Student: The target is a DUF5659 domain-containing protein from Actinomycetes, possibly just one domain of it.

Target sequence: MRIDEVAEFLLRQGVRPSIFAINTVAVSDAIVLYQEGPNRFAVFYTERGMRVDERIYDSEEEACQGLITQALEAERFARDHEAKTRGRGER

Starting minibinder: MKKMKNLKLIIYYYKKGDKDVKIIQTIEPNAKREEKIKGLKKAMEKVEEKSKKNPDAGFLIIYNYGNNVYVVHIPYSESYELLEKLLKIVEEEQ

This is the structural model for those sequences.
């Protein structure tokens, strides 16, 4: 998986756009893939301008897989939370 | 310099928190310069229109610049500013 393919792949998997970003840090509460150099890719969650749970990869393919794994988990968590909220609201 | 000769742009519109996205503008990498200019101007108009109608408007913009790919989701003012910068670059290249 390459950086120029991963965003559209995530959208096809139903991951909402607000969950992820690439090559930007001007976002809040998102999982970011940032290429810092030819062989240095960071994947992290941004919170209050801080990098949380940062992982460094030396290949584009591994960084994209890292982003995919975290973004799918975040979407699943968001859907589970919304399902619990609806269930409680119906009562 | 030929940074914008292969410009690819896709703009998705969404409401904050939604999974559903709509493509509102594309620019193909092999488009002629005039088509890229028209596409960027139309993109700026659409971003403005969607933002005026929907305060929760978000834009996911996928574009290349040189050999790098950028995927950003940004509010109206930053989206318009980005598109304006791209337009100026395309206009200046010829």
């Amino acid at each position: 998986m390459r950086i120029d393919e991963v965003a559209e792949f995530l959208l096809r998997q139903g991951v909402r756009p607000s969950i992820f970003a690439i090559n930007t840090v001007a976002v809040s509460d998102a999982i970011v893939l940032y290429q810092e150099g030819p062989n240095r890719f960071a994947v992290f969650y941004t919170e209050r301008g801080m990098r949380v749970d940062e992982r460094i990869y030396d290949s584009e393919e591994e960084a994209c897989q890292g982003l995919i794994t975290q973004a799918l988990e975040a979407e699943r968590f968001a859907r589970d939370h919304e399902a619990k909220t609806r269930g409680r609201g119906e009562r | 310099m030929k940074k914008m000769k292969n410009l690819k742009l896709i703009i998705y519109y969404y409401k904050k928190g939604d999974k559903d996205v709509k493509i509102i503008q594309t620019i193909e990498p092999n488009a002629k310069r005039e088509e890229k200019i028209k596409g960027l101007k139309k993109a700026m108009e659409k971003v403005e229109e969607k933002s005026k109608k929907n305060p929760d408007a978000g834009f996911l913009i996928i574009y290349n610049y040189g050999n790098n790919v950028y995927v950003v989701h940004i509010p109206y003012s930053e989206s318009y500013e980005l598109l304006e910068k791209l337009l100026k670059i395309v206009e200046e290249e010829q």

Where is the site?

Tutor: It spans the target's helix from Ile3 to Leu11, the stretch from Arg16 to Thr24, and neighbours including Gln35. All structures and binding outcomes here are computed, not measured. Swaps are made in the parent, the best binder so far, which begins without a reliable pose.

Student: Is this binder improved by Tyr12Asp, Leu60Phe and Val72Ala?

Tutor: It appears not; predicted binding worsens. These swaps alter three strands, but neither parent nor mutant docks convincingly, so contacts offer no explanation.

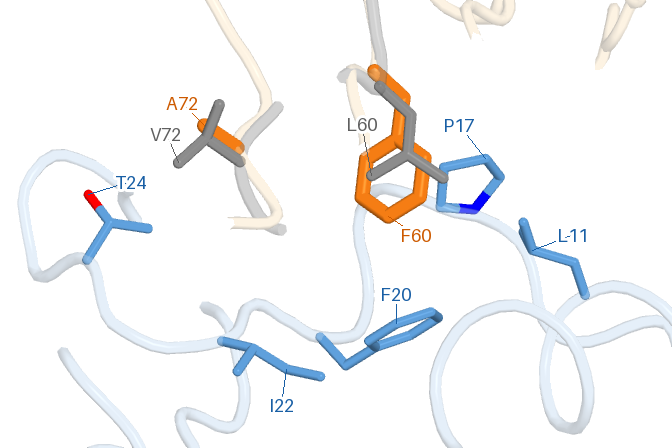
Leu60Phe and Val72Ala with target Leu11, Pro17, Phe20 and Thr24; close-ups show old side chains gray, new ones orange and target residues blue. Each close-up shows one of several predicted models, with close polar atoms joined by dashes; some don't hold up in repeat predictions, and the text doesn't count them.

Student: Tell me whether Asp18Leu, Leu60Asp and Val71Ile affect binding.

Tutor: They seem to: modelled binding weakens. Loop position 18 loses a charge and strand position 60 gains one, but the placement remains too uncertain to interpret.

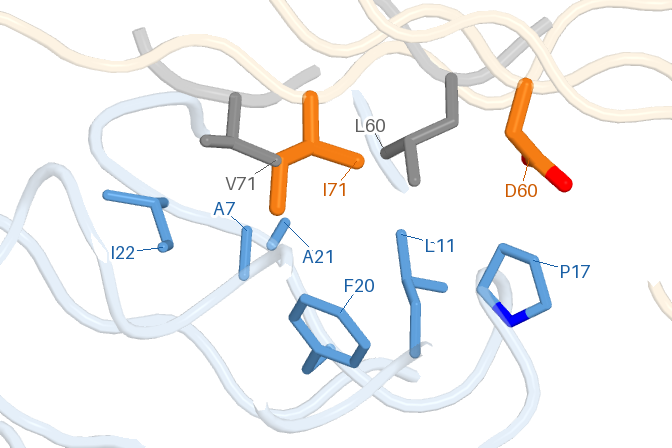
Val71Ile and Leu60Asp with target Ala7, Leu11, Pro17 and Ile22.

Student: State how Tyr14Leu, Asp18Glu and Tyr70Trp alter the interaction.

Tutor: The predicted interaction is diminished. One strand loses a ring and another gets a larger one, still without a dependable pose. The original parent stays.

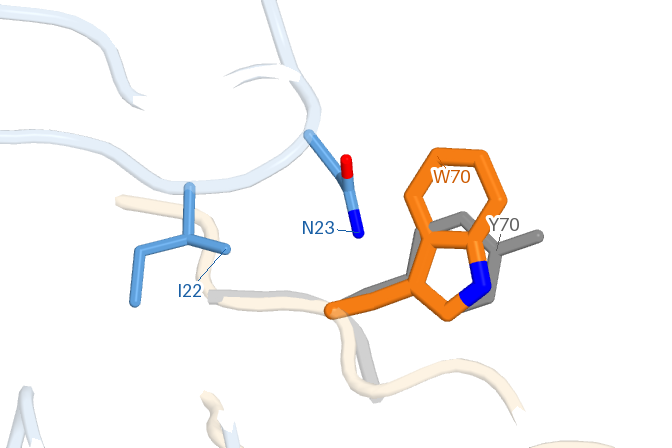
Tyr70Trp with target Ile22 and Asn23.

Student: Is the binder improved by Tyr14Phe, Gly17Tyr and Tyr70Asn?

Tutor: It appears so; predicted binding improves, and a credible pose emerges. Phe14, on the first strand, rests against target Pro17, a good nonpolar partner for a ring. Loop residue Tyr17 hydrogen-bonds through its backbone to target Arg16, while Asn70 grazes target Asn23. No swap can be credited alone, and all three enter the new parent.

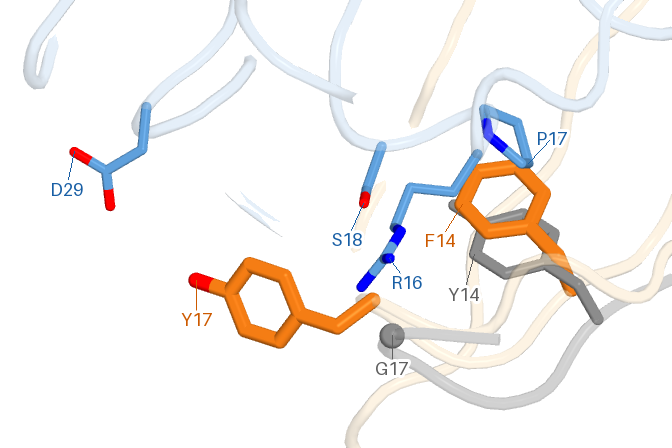
Tyr14Phe and Gly17Tyr with target Arg16, Pro17 and Ser18.

Student: Do Lys16Pro, Tyr17Arg and Asn70Asp affect binding?

Tutor: They seem to: computed binding weakens. Arg17 loses the backbone bond to target Arg16, perhaps through charge repulsion or because Pro16 stiffens the loop. Asp70 still only brushes target Asn23. Binder Asn64 gains a hydrogen bond to target Asp4, but Leu60 leaves target Ala7.

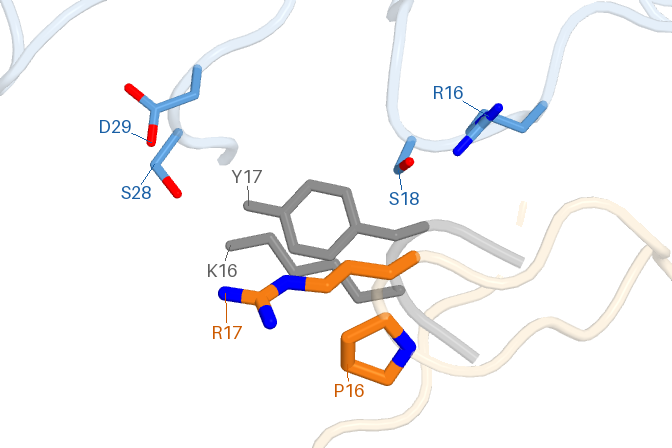
Tyr17Arg and Lys16Pro with target Arg16, Ser18 and Asp29.

Student: How do Lys16Arg, Asn70Leu and Val72Tyr alter the interaction?

Tutor: They leave the predicted interaction essentially unaltered. Tyr72 leans on target Asn23 while position 70 lets go, and Arg16 skims target Ser18 and Ser28. Binder His73 gains a backbone bond with target Ile22, yet the parent stays.

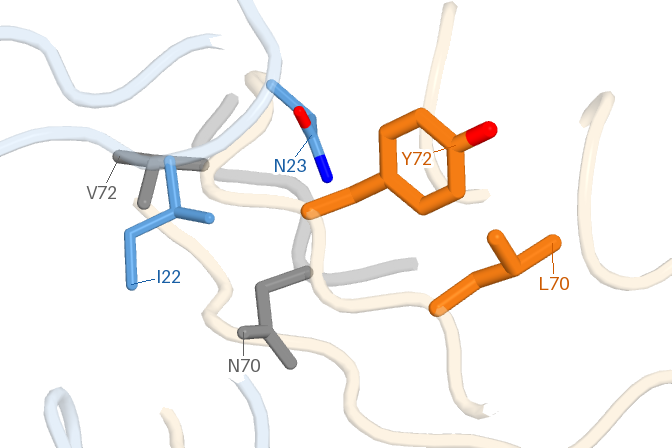
Val72Tyr and Asn70Leu with target Ile22 and Asn23, the old binder overlaid on the new pose.

Student: Is the binder improved by Phe14Trp, Lys19Tyr and Val21Asp?

Tutor: It appears not; predicted binding worsens sharply and the pose becomes unreliable. The parent's Val21 sits against target Leu11 and Pro17, a greasy patch where a carboxylate is probably costly. The larger rings at 14 and 19 may also crowd the interface.

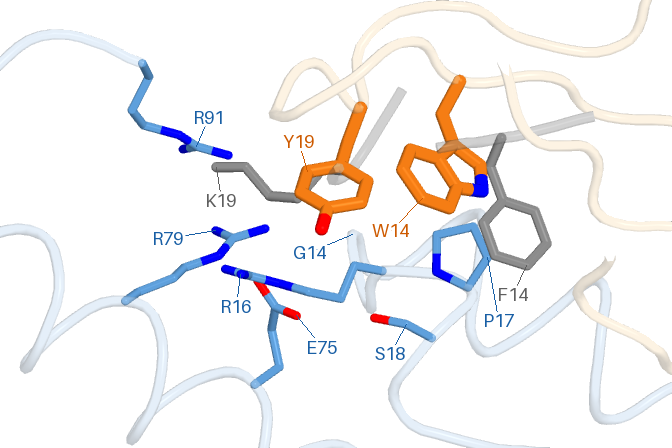
Lys19Tyr and Phe14Trp with target Arg16, Pro17 and Arg79.

Student: Tell me whether Ile10Gly, Phe14Tyr and Leu60Asn affect binding.

Tutor: They seem to: modelled binding weakens greatly, with no trustworthy pose. Polar Asn60 replaces a leucine covering target Ala7 and Leu11, and Tyr14 restores a hydroxyl to the ring facing target Pro17. Both may suit that nonpolar surface poorly, and glycine could loosen the first strand.

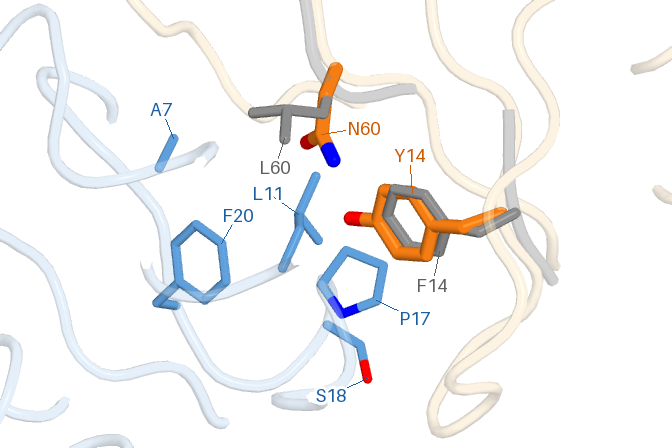
Leu60Asn and Phe14Tyr, overlaid on the parent's pose, with target Ala7, Leu11 and Pro17.

Student: State how Tyr17Glu, Asp18Asn and Lys19Met alter the interaction.

Tutor: The predicted interaction is greatly diminished, and docking becomes uncertain. All three positions lie in the loop touching target Arg16. Adding an acid and removing Lys19's charge near target Arg16 and Arg79 looks favorable, so simple electrostatics doesn't explain this. Losing Tyr17 may matter.

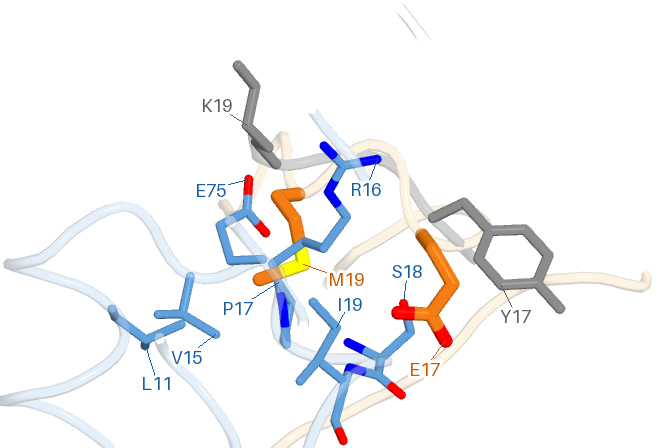
Lys19Met and Tyr17Glu, overlaid on the parent's pose, with target Arg16, Pro17 and Ser18.

Student: Is the binder improved by Ile10Trp, Val21Glu and Asn68Arg?

Tutor: It appears not; computed binding is far worse, with no convincing placement. Ile10 only grazes target Glu8 in the parent, and Asn68 has no lasting contact. Suspicion falls on another acid facing target Leu11 and Pro17, though Glu21 isn't tested alone.

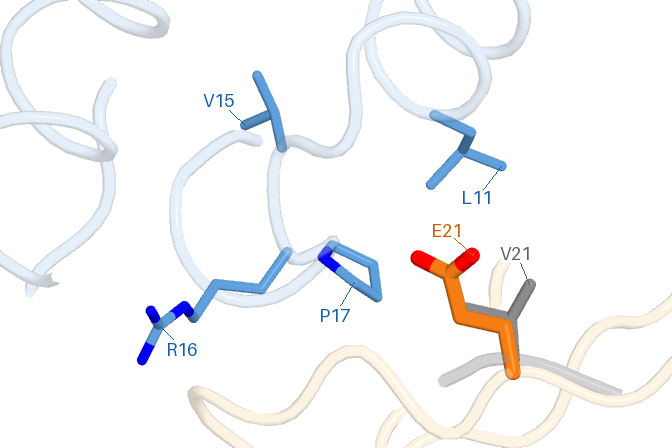
Val21Glu, overlaid on the parent's pose, with target Leu11 and Pro17.

Student: Do Lys19Ala, Ile62Val and Glu78Pro affect binding?

Tutor: They seem to: predicted binding weakens. Ala19 keeps touching target Arg16 without the like charge, but shorter Val62 loses target Glu8. Pro78 keeps little of the contact with target Ala26 and may disturb its own helix. Binder Tyr12 and Leu60 also lose packing against target Glu8 and Ala7, respectively.

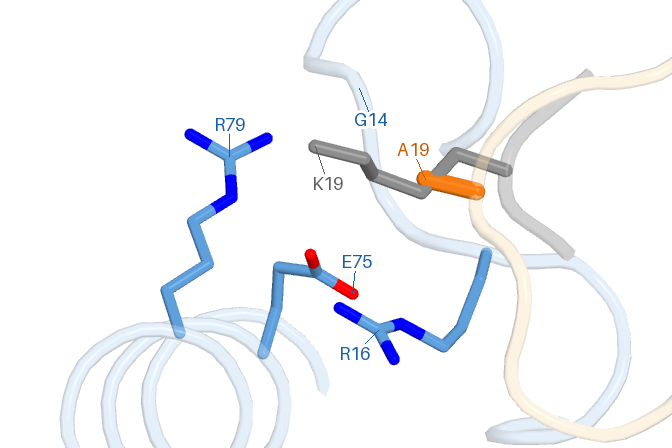
Lys19Ala with target Gly14, Arg16 and Arg79.

Student: How do Leu60Phe, Asn70Ala and Val72Pro alter the interaction?

Tutor: Predicted strength is about unchanged, though the pose shifts. Phe60 covers target Leu11, Pro17 and Phe20, Ala70 pairs backbones with target Ile22, and Pro72 meets target Ala21 and Val27. Binder Lys8 gains a salt bridge to target Glu8 as Tyr12 loses its hold there. Gains and losses may cancel, and the parent stays.

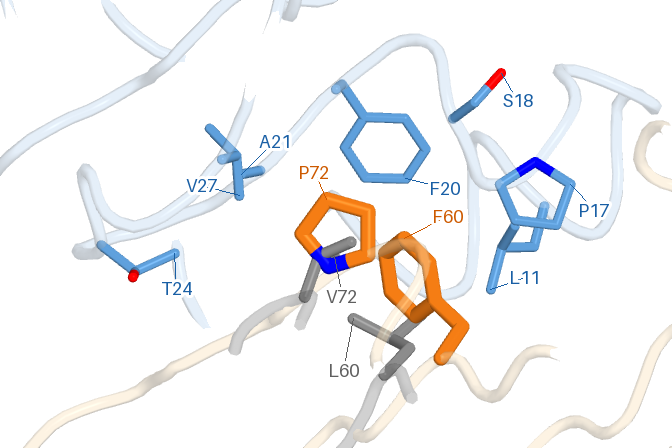
Val72Pro and Leu60Phe with target Leu11, Pro17, Phe20, Ala21 and Val27.

Student: Is the binder improved by Asn68Arg, Val71Ala and His73Ala?

Tutor: It appears so; predicted binding improves greatly. All three sit on the fourth strand, which previously does little more than brush target Ile22 at these positions. Arg68 hydrogen-bonds to target Asn23 and the backbone of target Gln35. Ala71 nestles against target Ile22, their backbones bonding, and Ala73 contacts target Pro17. Smaller side chains plausibly let the strand approach, while arginine supplies reach. This becomes the parent, so Arg68 is evidently tolerated here despite its earlier showing alongside Trp10 and Glu21.

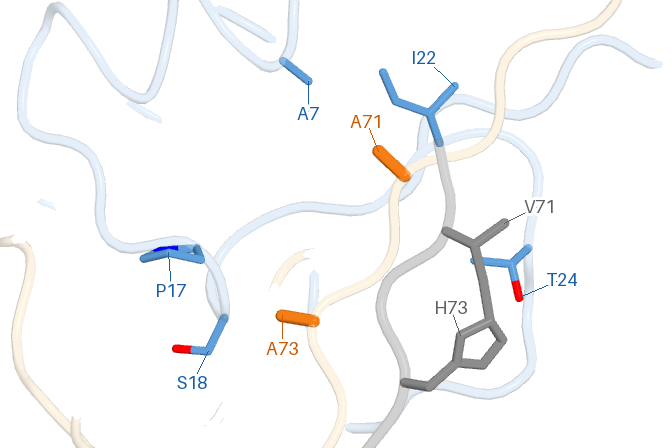
Val71Ala and His73Ala with target Pro17, Ile22 and Thr24.

Student: Tell me whether Lys19Ala, Gly58Glu and Ile62Val affect binding.

Tutor: They seem to: modelled binding improves, and all three carry forward. Ala19 stays against target Arg16 and removes a positive charge near target Arg79, which may help. Glu58 makes no persistent contact, Val62 trades target Glu8 for a slight touch on target Ala7, and binder Tyr12 loses Glu8 too. Ala19 and Val62 also appear in the weaker Pro78 mutant, so their effect may depend on the parent or accompanying swap.

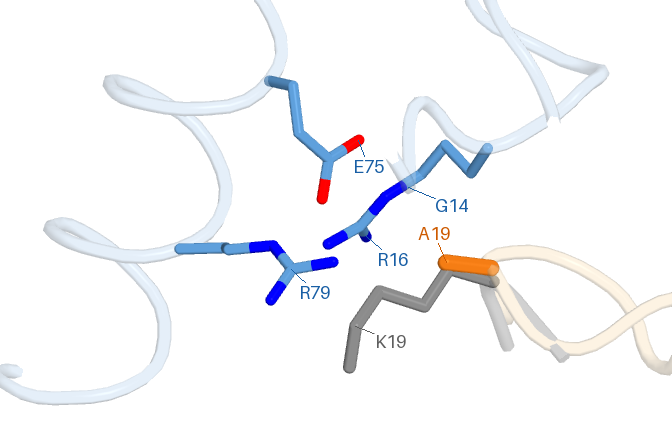
Lys19Ala with target Gly14, Arg16 and Arg79.

Student: State how Asp18Ser, Val47Ala and Asn67Gly alter the interaction.

Tutor: The predicted interaction is severely diminished, leaving no reliable pose. In the parent, Asp18 just brushes target Arg16 and Pro17, while helical Val47 and loop residue Asn67 have no stable target contact. Contacts explain little; the binder's own shape may suffer.

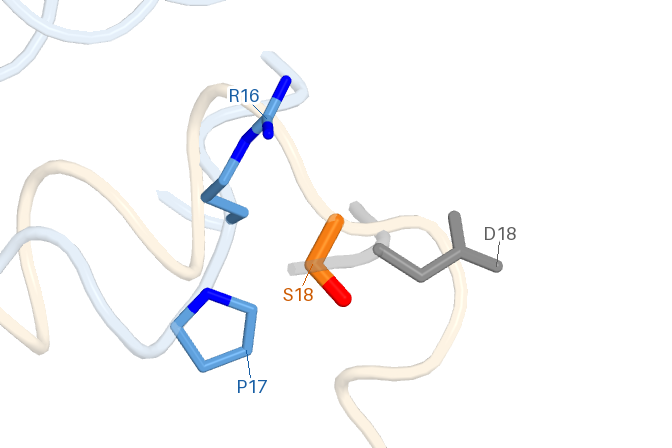
Asp18Ser, overlaid on the parent's pose, with target Arg16 and Pro17.

Student: Is the binder improved by Arg68Lys, Val69Asn and Ala71Arg?

Tutor: It appears not; predicted binding drops steeply and the pose is lost. Lysine offers fewer hydrogen-bonding options toward target Asn23 and Gln35, Asn69 replaces a valine packed against target Ile3 and Asp4, and arginine probably overfills the space beside target Ile22. Any of these could contribute.

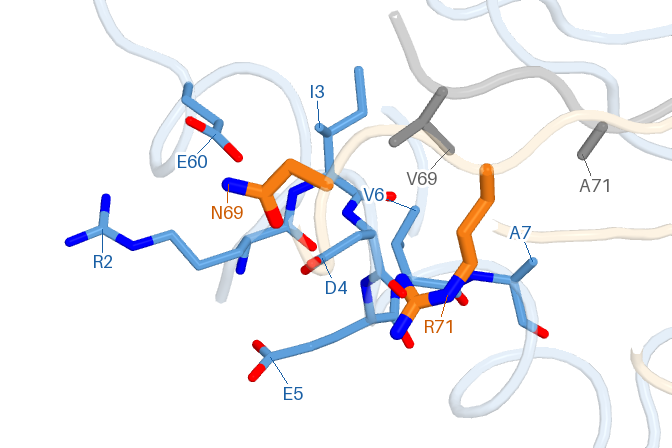
Ala71Arg and Val69Asn, overlaid on the parent's pose, with target Ile3, Asp4 and Ala7.

Student: Which design comes out best?

Tutor: The parent made by Lys19Ala, Gly58Glu and Ile62Val, which also carries Phe14, Tyr17, Arg68, Asn70, Ala71 and Ala73. It has a confidently modelled interface and far better predicted binding than the start.

Its sequence: MKKMKNLKLIIYYFKKYDADVKIIQTIEPNAKREEKIKGLKKAMEKVEEKSKKNPDAEFLIVYNYGNRVNAVAIPYSESYELLEKLLKIVEEEQ

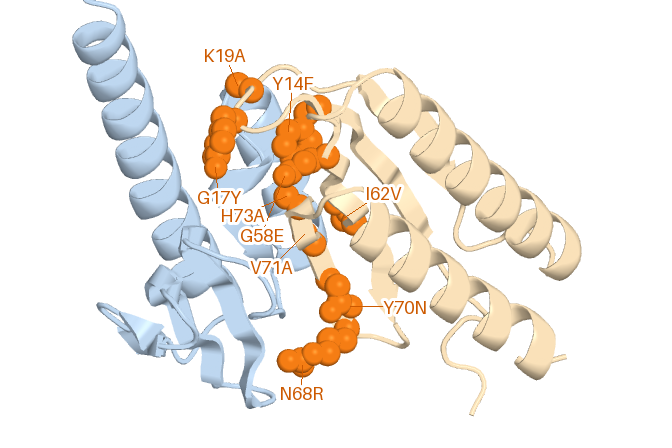
The final complex, target pale blue and binder pale orange, with side chains that differ from the start as orange spheres.

Student: What does this target want from a binder?

Tutor: The predictions favor nonpolar cover for target Leu11, Pro17 and Phe20, supplied by binder Tyr12, Phe14, Val21, Leu60 and Ala73. They also favor a strand lying close to target Ile22 and Asn23, with small Ala71 pairing backbones, Val69 against target Ile3, and long Arg68 bonding to target Asn23 and Gln35. Beside target Arg16, they favor a loop keeping Tyr17 and Asp18, with small, neutral Ala19.

They argue against acids at binder position 21, polar side chains at 60 or 69, and bulk at 71. Since the swaps always come in groups, each preference remains an inference.